# Substitutions in a nanobody modelled against an Acinetobacter DUF2513 protein

A helix-borne tryptophan was the most distinctive residue of the site on the target, a DUF2513 domain-containing protein from Acinetobacter. Its indole ring met both the framework and CDR2 of the binder, a 118-residue nanobody (VHH). All structures and binding outcomes described here were computed, and none was measured.

Target sequence: MSDYNNNPAGAKQYVLDQIAQIENYEGPHFAIIDLIQDQVYGAIKAYSALGLFDYFEVDELAAKLSKAHWSATSNIINNNFN

Starting nanobody sequence: ELQLVESGGGLVQAGGSLTVSCAASGFDFHKGWKHWSRQAPGKERELVATIARDGVTLYADTVKGRFTISRDNAKNTLYLQMNSLKPEDTAMYYCARMSPQDRGRYYWGQGTQVTVSG

Here is the predicted structure of the unmutated complex.
């Protein structure tokens, strides 16, 4: 288990690392990437409520998360049907 | 058992509009990720639109601004509103979702055909 500093940089690194798990997912299970996305979105909201992310950072990270999920979803579809 | 039935497809002129629907029976449909995908004859199946549990939507670049995914939880139904249709949108359209009870097993219906004549 990785340790993350309790500061804005550590919070951002945690979120980016979880997004990378979605981006790098090579399995067939949509449920795994859906679960990670839900957890990361919750973390972004929590860090924002604690003042570790401003509005601009929240928008940027949420967009990156959504794009990663789209890409992983498309990849699973491609592997199952194409 | 979860069943998905797509409907609403048909023949439409280029520039026209059409809404396709996906009715689900059984489990609460809004708790999972929901997708529309499509496949034209001889082409690969591609993701068209997604709607997240919290309502956030994403679209393929080729349909952005023309297509809208939505849901009606009371009717357990997923919709894809398609405007400004082009012949390139001609395809079989499939709705899909995952069942949490089946460890992310992918469920889809038999599709509904949309044909756009130029």
């Amino acid at each position: 288990m990785s340790d993350y500093n309790n500061n804005p940089a550590g919070a951002k690194q945690y979120v980016l690392d979880q997004i990378a798990q979605i981006e790098n997912y090579e399995g067939p299970h949509f449920a795994i990437i859906d679960l990670i996305q839900d957890q990361v979105y919750g973390a972004i909201k929590a860090y924002s409520a604690l003042g570790l992310f401003d509005y601009f950072e929240v928008d940027e990270l949420a967009a990156k998360l959504s794009k990663a999920h789209w890409s992983a979803t498309s990849n699973i579809i491609n592997n199952n049907f194409n | 058992e979860l069943q998905l039935v797509e409907s609403g497809g048909g023949l439409v002129q280029a520039g026209g509009s059409l809404t396709v629907s996906c009715a689900a029976s059984g489990f609460d449909f809004h708790k999972g990720w929901k997708h529309w995908s499509r496949q034209a004859p001889g082409k690969e199946r591609e993701l068209v639109a997604t709607i997240a549990r919290d309502g956030v939507t994403l679209y393929a670049d080729t349909v952005k601004g023309r297509f809208t995914i939505s849901r009606d939880n009371a009717k357990n139904t997923l919709y894809l509103q398609m405007n400004s249709l082009k012949p390139e949108d001609t395809a079989m359209y499939y709705c899909a979702r995952m069942s949490p009870q089946d460890r992310g097993r992918y469920y889809w219906g038999q599709g509904t055909q949309v044909t756009v004549s130029g």

Residues were numbered sequentially along each chain, without an antibody numbering scheme. At the start, that tryptophan, Trp70, lay against binder Leu47, Thr50, Leu58 and Ala60. The binder's CDR1 and CDR2 reached the acidic target residues Asp34 and Asp38, respectively, while CDR3 covered target Phe30 and Ala31. A script chose the substitutions, and each variant was built on and compared with the best design so far, called the template.

## p.Leu58Asn

Binder Leu58, in CDR2, rested against target Ser66 and Trp70 before it was changed to asparagine. The calculation favored the variant, which became the template. Asn58 kept the Trp70 contact and hydrogen-bonded to Ser66, and binder Trp33 gained a hydrogen bond to target Asp38. An amide probably suited the neighboring hydroxyl better than a purely hydrocarbon side chain did.

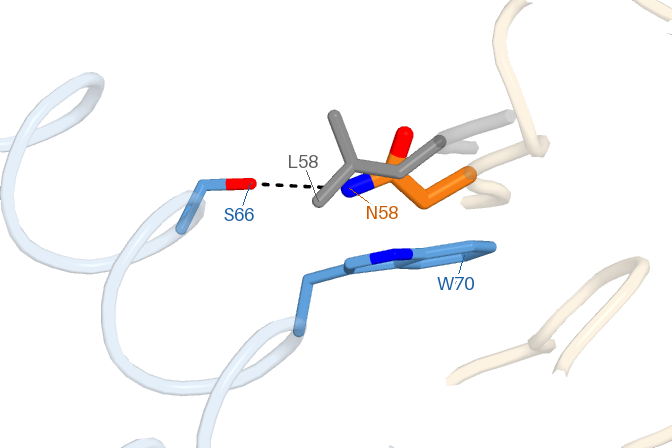
Close-up of p.Leu58Asn with target Ser66 and Trp70, showing the old side chain in gray, the new one in orange and target residues in blue. Dashes in these pictures mark polar contacts in a single prediction; some don't hold up in repeat predictions, and the text doesn't count them.

## p.Trp33Ser and p.His35Trp

Serine replaced binder Trp33 and tryptophan replaced His35, both in CDR1. Trp33 had contacted target Asp34, Gln37 and His69 besides bonding to Asp38, and His35 had touched target Ile77. The pair was strongly disfavored. Ser33 made hydrogen bonds to Asp34, including through the backbone, and Trp35 met target Phe30 and Thr73. These contacts may not have made up for the broad indole surface lost at position 33, although the two effects were not separated.

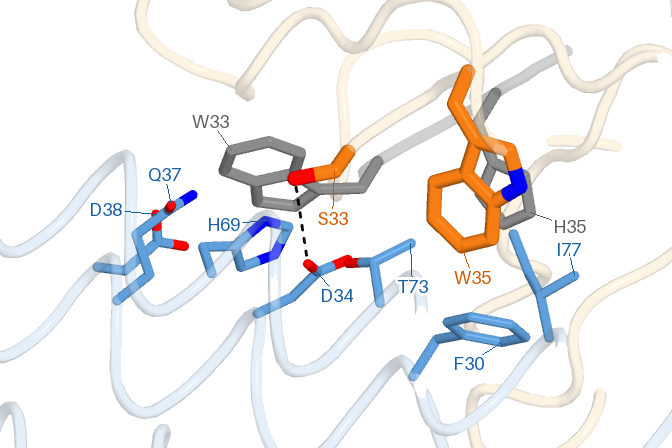
p.Trp33Ser and p.His35Trp among target Phe30, Asp34, Gln37, Asp38, His69, Thr73 and Ile77.

## p.Arg53Ser and p.Tyr106Phe

Binder Arg53 in CDR2, which grazed target Asp38, became serine. Tyr106 in CDR3, which lay on target Phe30 and hydrogen-bonded to Asp34, became phenylalanine. The calculation disfavored this variant by a wide margin. Ser53 formed a hydrogen bond to Asp38, while Phe106 touched target Phe30 and Ile77 but could not bond to Asp34. Removing both a positive charge and a hydroxyl beside these aspartates plausibly contributed.

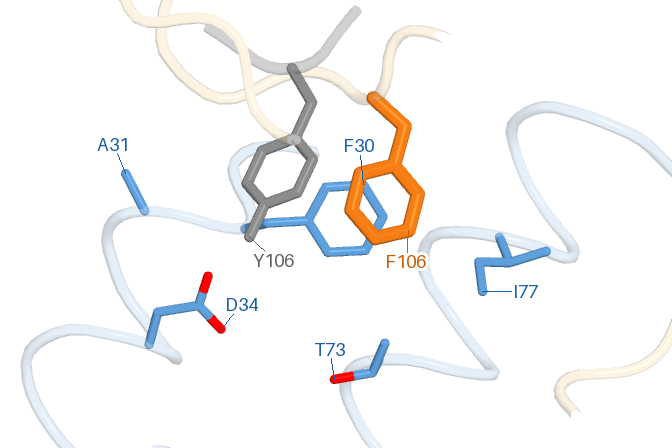
p.Tyr106Phe beside target Phe30, Ala31, Asp34, Thr73 and Ile77.

## p.Arg103Gly

Glycine was substituted for binder Arg103, a CDR3 residue with no consistent target contact. The calculation was indifferent, and the template stayed as it was. Gly103 likewise formed no lasting contact, suggesting that the long, charged side chain had contributed little.

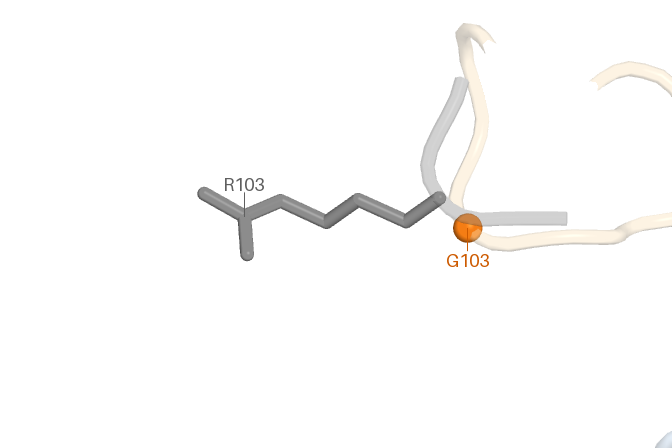
p.Arg103Gly, with no target residue near enough to be drawn.

## p.His35Phe

Binder His35, which leaned on target Ile77, was exchanged for phenylalanine. This substitution was disfavored. The new ring still reached Ile77, but binder Trp33 lost its hydrogen bond to target Asp38. The larger, nonpolar ring may have shifted CDR1 without finding any new partner.

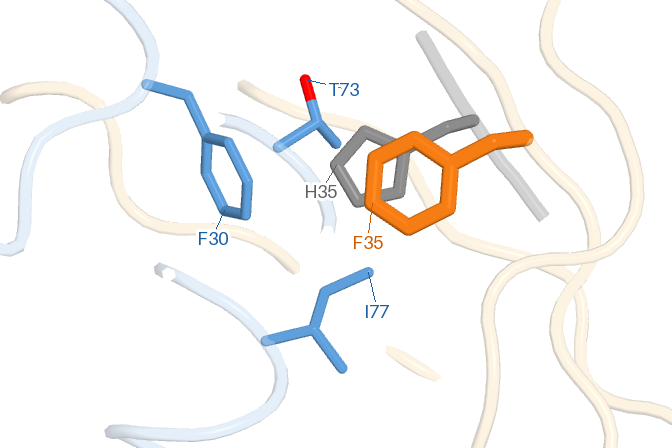
p.His35Phe with target Phe30, Thr73 and Ile77.

## p.Tyr106Phe

Phenylalanine alone was next placed at binder position 106, where tyrosine had contacted target Phe30 and bonded to Asp34. The calculation disfavored the change. The ring remained on Phe30 and binder Arg53 settled against target Asp38, but the bond to Asp34 disappeared, as did that from binder Trp33 to Asp38. Because only a hydroxyl had been removed, the result pointed to that group as a useful donor to the carboxylate.

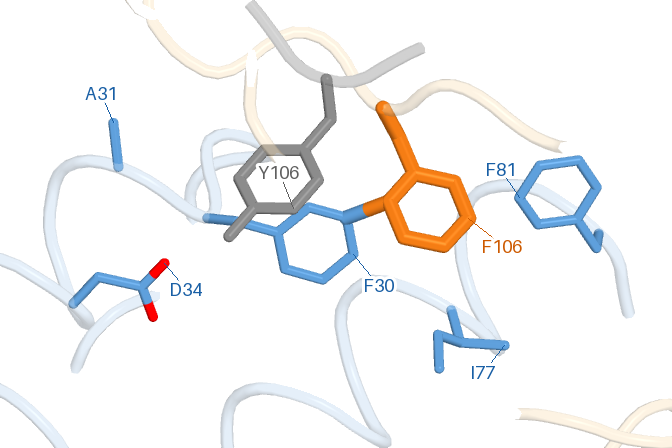
p.Tyr106Phe with target Phe30, Ala31, Asp34, Ile77 and Phe81.

## p.Met98Tyr

In CDR3, binder Met98 sat against target Ala31 and was replaced by tyrosine. The resulting variant was disfavored. Tyr98 retained the Ala31 contact, binder Val56 reached target Tyr41, and binder Asn58 bonded to the backbone of target Ser66. However, binder Trp33 again lost its bond to target Asp38. A rigid ring perhaps fitted less easily here than flexible methionine.

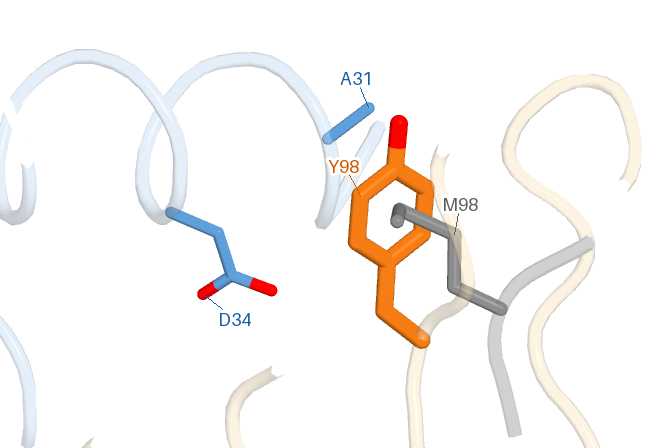
p.Met98Tyr next to target Ala31 and Asp34.

## p.Ala52Ser and p.Gly104Tyr

Binder Ala52 in CDR2, which had no regular target partner, became serine, while Gly104 in CDR3, which only brushed target Ala31, became tyrosine. The combination was favored by the calculation, and both substitutions entered the template. Ser52 found no partner, whereas Tyr104 lay against target Leu35. Binder Arg53, Val56 and Tyr106 also gained packing against target Asp38, Tyr41 and Asp34, respectively. Covering a hydrophobic leucine with an aromatic ring was a plausible benefit, but a contribution from Ser52 could not be excluded.

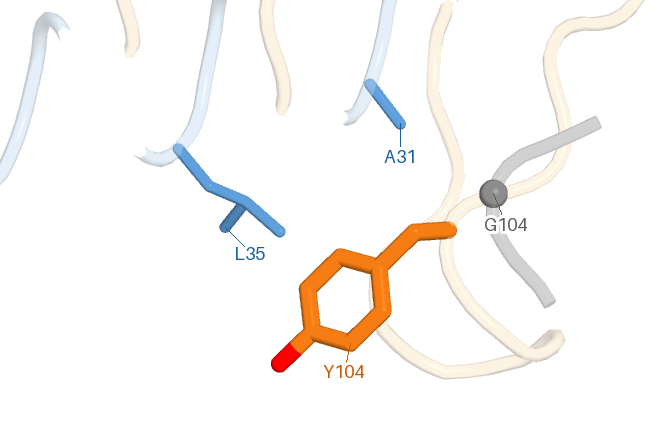
p.Gly104Tyr with target Ala31 and Leu35.

## p.Arg103Gly beside Tyr104

Binder Arg103, still without a stable target contact, was changed to glycine on the updated template. The variant was neither favored nor disfavored and was not retained. Gly103 did not engage the target, and binder Asn58 lost its hydrogen bond to target Ser66, which suggested that this bond was not decisive by itself.

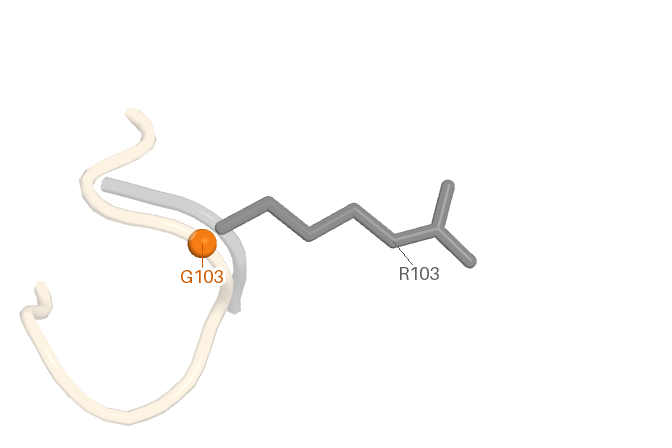
p.Arg103Gly, with no target residue within drawing range.

## p.Phe29Ala

Binder Phe29, a CDR1 residue with no persistent hold on the target, was shortened to alanine. The calculation showed no preference, so the template kept phenylalanine. Ala29 was equally unengaged, and the ring appeared unnecessary for the modelled interface.

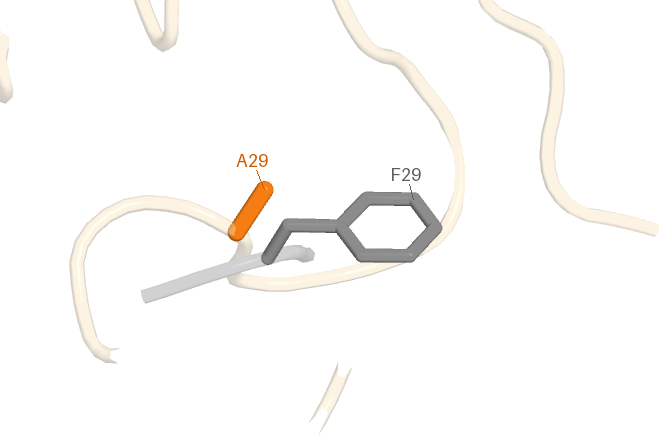
p.Phe29Ala, with no target residue close enough to show.

## p.Met98His

Histidine took the place of binder Met98, which in this template only skimmed target Asp34. The substitution was disfavored by the calculation. His98 made glancing contact with target Phe30 and Ala31. Binder Tyr104 moved from target Leu35 to His29, binder Tyr106 lost its packing against Asp34, and binder Asp54 met target Tyr41. As with tyrosine, a ring at position 98 seemed to disturb contacts made by other residues.

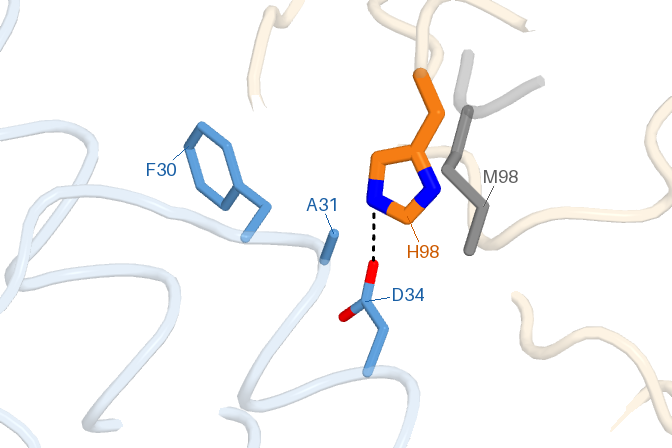
p.Met98His near target Phe30, Ala31 and Asp34.

## p.Tyr106Asp

Binder Tyr106, lying against target Phe30 and Asp34 and hydrogen-bonded to the latter, was converted to aspartate. The calculation disfavored this variant. Asp106 touched only Phe30, and binder Tyr104 left target Leu35 for His29 and Ile32. The likely costs were the loss of the ring and its donor group, and the placement of a negative charge near Asp34.

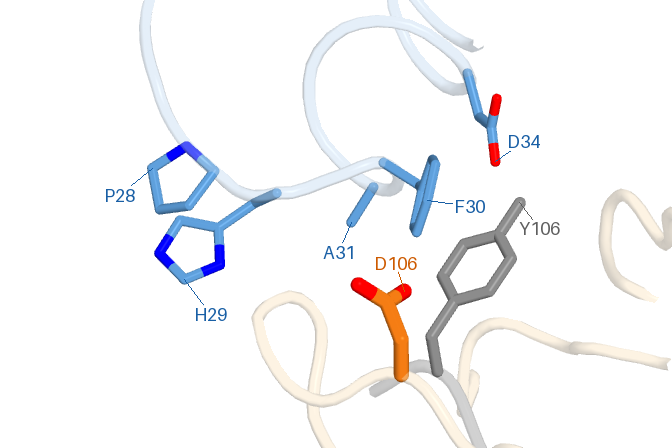
p.Tyr106Asp with target Pro28, His29, Phe30, Ala31 and Asp34.

## p.Lys34Ser

Serine was introduced in place of binder Lys34, which lay between Trp33 and His35 in CDR1 and had no sustained target contact. This variant was favored and was carried forward as the template. Ser34 made no such contact either, so the contacts did not explain the result. An indirect effect on loop shape was possible.

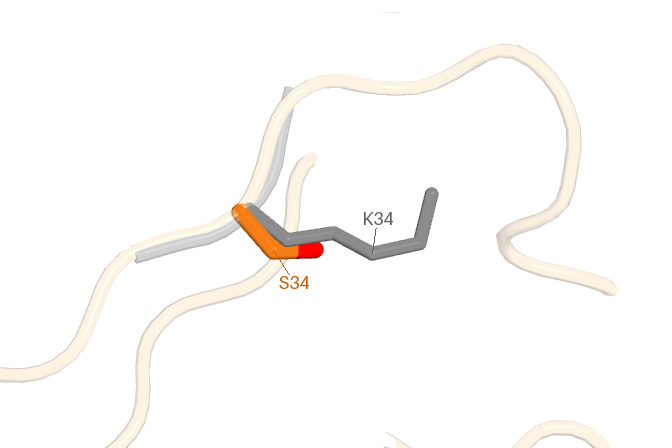
p.Lys34Ser, with no target residue near enough to appear.

## p.Asn58Thr

Binder Asn58, hydrogen-bonded to target Ser66 and resting on Trp70, was changed to threonine. The calculation treated the two designs about equally, and asparagine was kept. Thr58 reproduced both interactions, suggesting that either small polar side chain could fill this role.

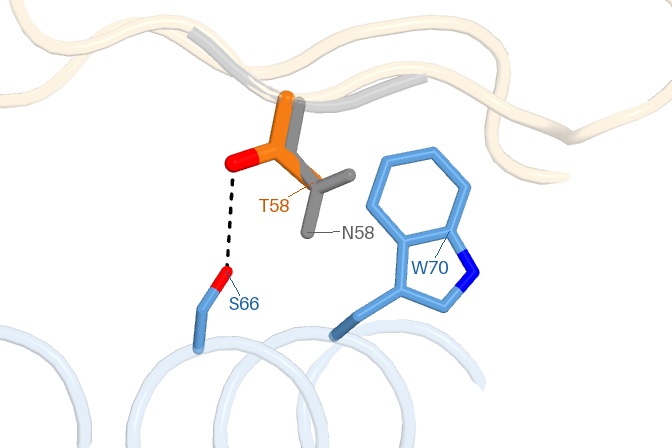
p.Asn58Thr beside target Ser66 and Trp70.

## p.Gln101Arg and p.Arg103Gly

In the binder's CDR3, Gln101 became arginine and Arg103 became glycine; neither had reliably touched the target. No preference emerged from the calculation, and the template was unchanged. The new residues also lacked stable partners, which probably explained why moving the positive charge along the loop mattered little.

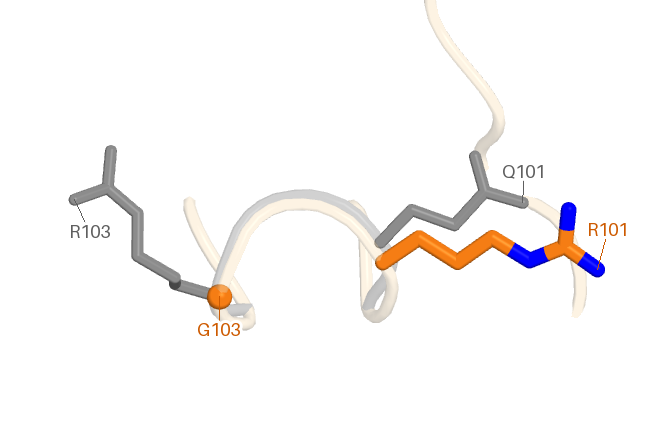
p.Gln101Arg and p.Arg103Gly, with no target residue close enough to be drawn.

## p.Asn58Pro and p.Tyr106Arg

Proline replaced binder Asn58, the partner of target Ser66 and Trp70. Arginine replaced binder Tyr106, which had covered target Phe30, Ala31 and Asp34 and bonded to the aspartate. The calculation strongly disfavored the pair. Pro58 stayed on Trp70 without bonding to Ser66, and Arg106 held no lasting contact despite a charge complementary to Asp34. Binder Trp33 and Tyr104 lost packing against target Asp38 and Leu35, respectively, although binder Trp108 gained target Ile77. Loss of the tyrosine and the backbone constraint of proline could both have contributed.

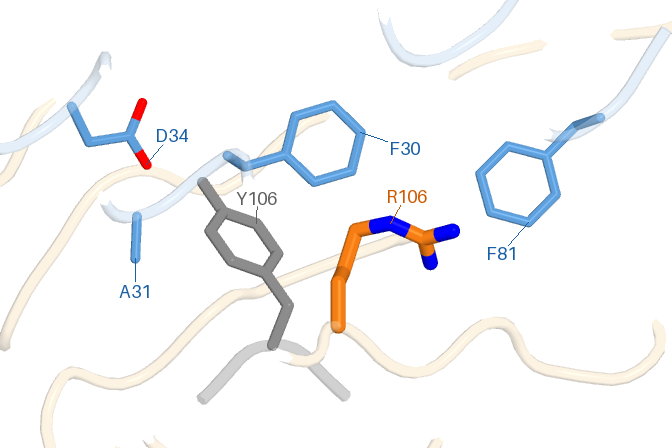
p.Tyr106Arg with target Phe30, Ala31, Asp34 and Phe81.

## p.Val56Leu

Binder Val56 in CDR2, in marginal contact with target Tyr41, was lengthened to leucine. The change was neutral in the calculation and was not adopted. Leu56 rested more fully against Tyr41, but added hydrophobic contact there apparently offered little.

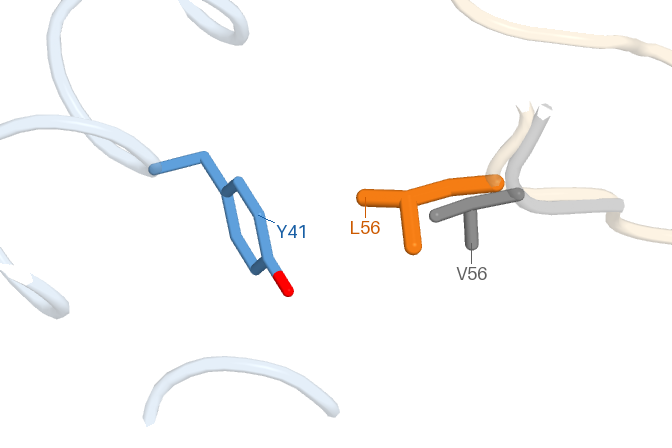
p.Val56Leu next to target Tyr41.

## p.Tyr104Phe and p.Tyr106Phe

Binder Tyr104 and Tyr106 both became phenylalanine. The former had lain on target Leu35, and the latter on target Phe30, Ala31 and Asp34, with a hydrogen bond to Asp34. Together the substitutions were disfavored. Phe104 preserved the Leu35 contact, Phe106 kept only Phe30, and binder Met98 shifted from Asp34 to Ala31. Given the earlier result for p.Tyr106Phe alone, position 106 was the likelier source of the penalty.

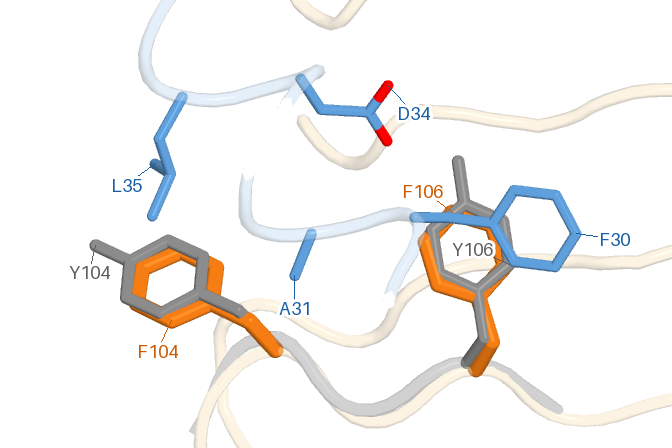
p.Tyr104Phe and p.Tyr106Phe with target Phe30, Ala31, Asp34 and Leu35.

## p.Tyr104Phe

Binder Tyr104, in contact with target Leu35, was changed to phenylalanine by itself. The calculation neither favored nor disfavored the variant, and tyrosine remained in the template. Phe104 still covered Leu35, implying that the ring sufficed here and that the hydroxyl of consequence belonged to Tyr106.

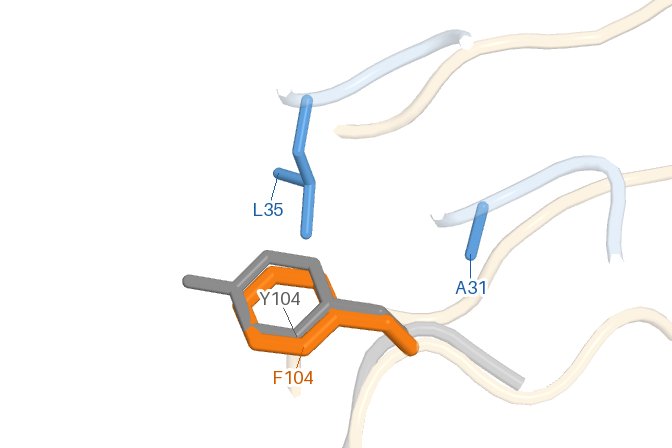
p.Tyr104Phe beside target Ala31 and Leu35.

## The design carrying p.Lys34Ser, p.Ala52Ser, p.Leu58Asn and p.Gly104Tyr

The best design overall combined these four substitutions. The calculation strongly favored it over the starting nanobody, and its interface was predicted with confidence.

Final nanobody sequence: ELQLVESGGGLVQAGGSLTVSCAASGFDFHKGWSHWSRQAPGKERELVATISRDGVTNYADTVKGRFTISRDNAKNTLYLQMNSLKPEDTAMYYCARMSPQDRYRYYWGQGTQVTVSG

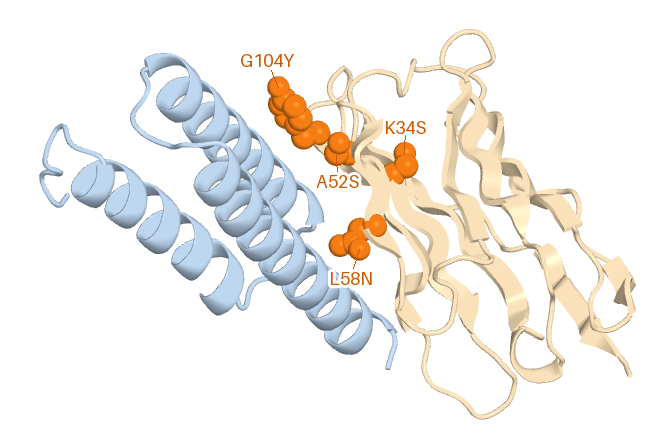
The whole final complex, with the target in pale blue, the binder in pale orange and side chains that differ from the start as orange spheres.

The predictions favored a binder that met the target's helical, acidic patch with aromatic side chains able to donate hydrogen bonds. Binder Tyr106 covered target Phe30 and Ala31 while bonding to Asp34, and every variant lacking it was disfavored. Binder Trp33 played a similar part at target Asp38, although it was replaced only as part of a pair. Around these, the predictions favored a small polar residue, asparagine or threonine, at binder position 58 by target Ser66 and Trp70, and accepted either tyrosine or phenylalanine at position 104 over target Leu35. Serine was preferred to lysine at binder position 34 for reasons that remained unclear.

Binder framework residues Glu44, Arg45, Leu47, Ala60 and Trp108 supplied much of the remaining interface, around target Trp70, Ile77, Phe81 and Asn82, but were never varied. Substitutions at binder positions 29, 56, 101 and 103 made little difference. The choices to avoid, according to the predictions, were phenylalanine for binder His35, tyrosine or histidine for Met98, and loss of the ring or hydroxyl of Tyr106.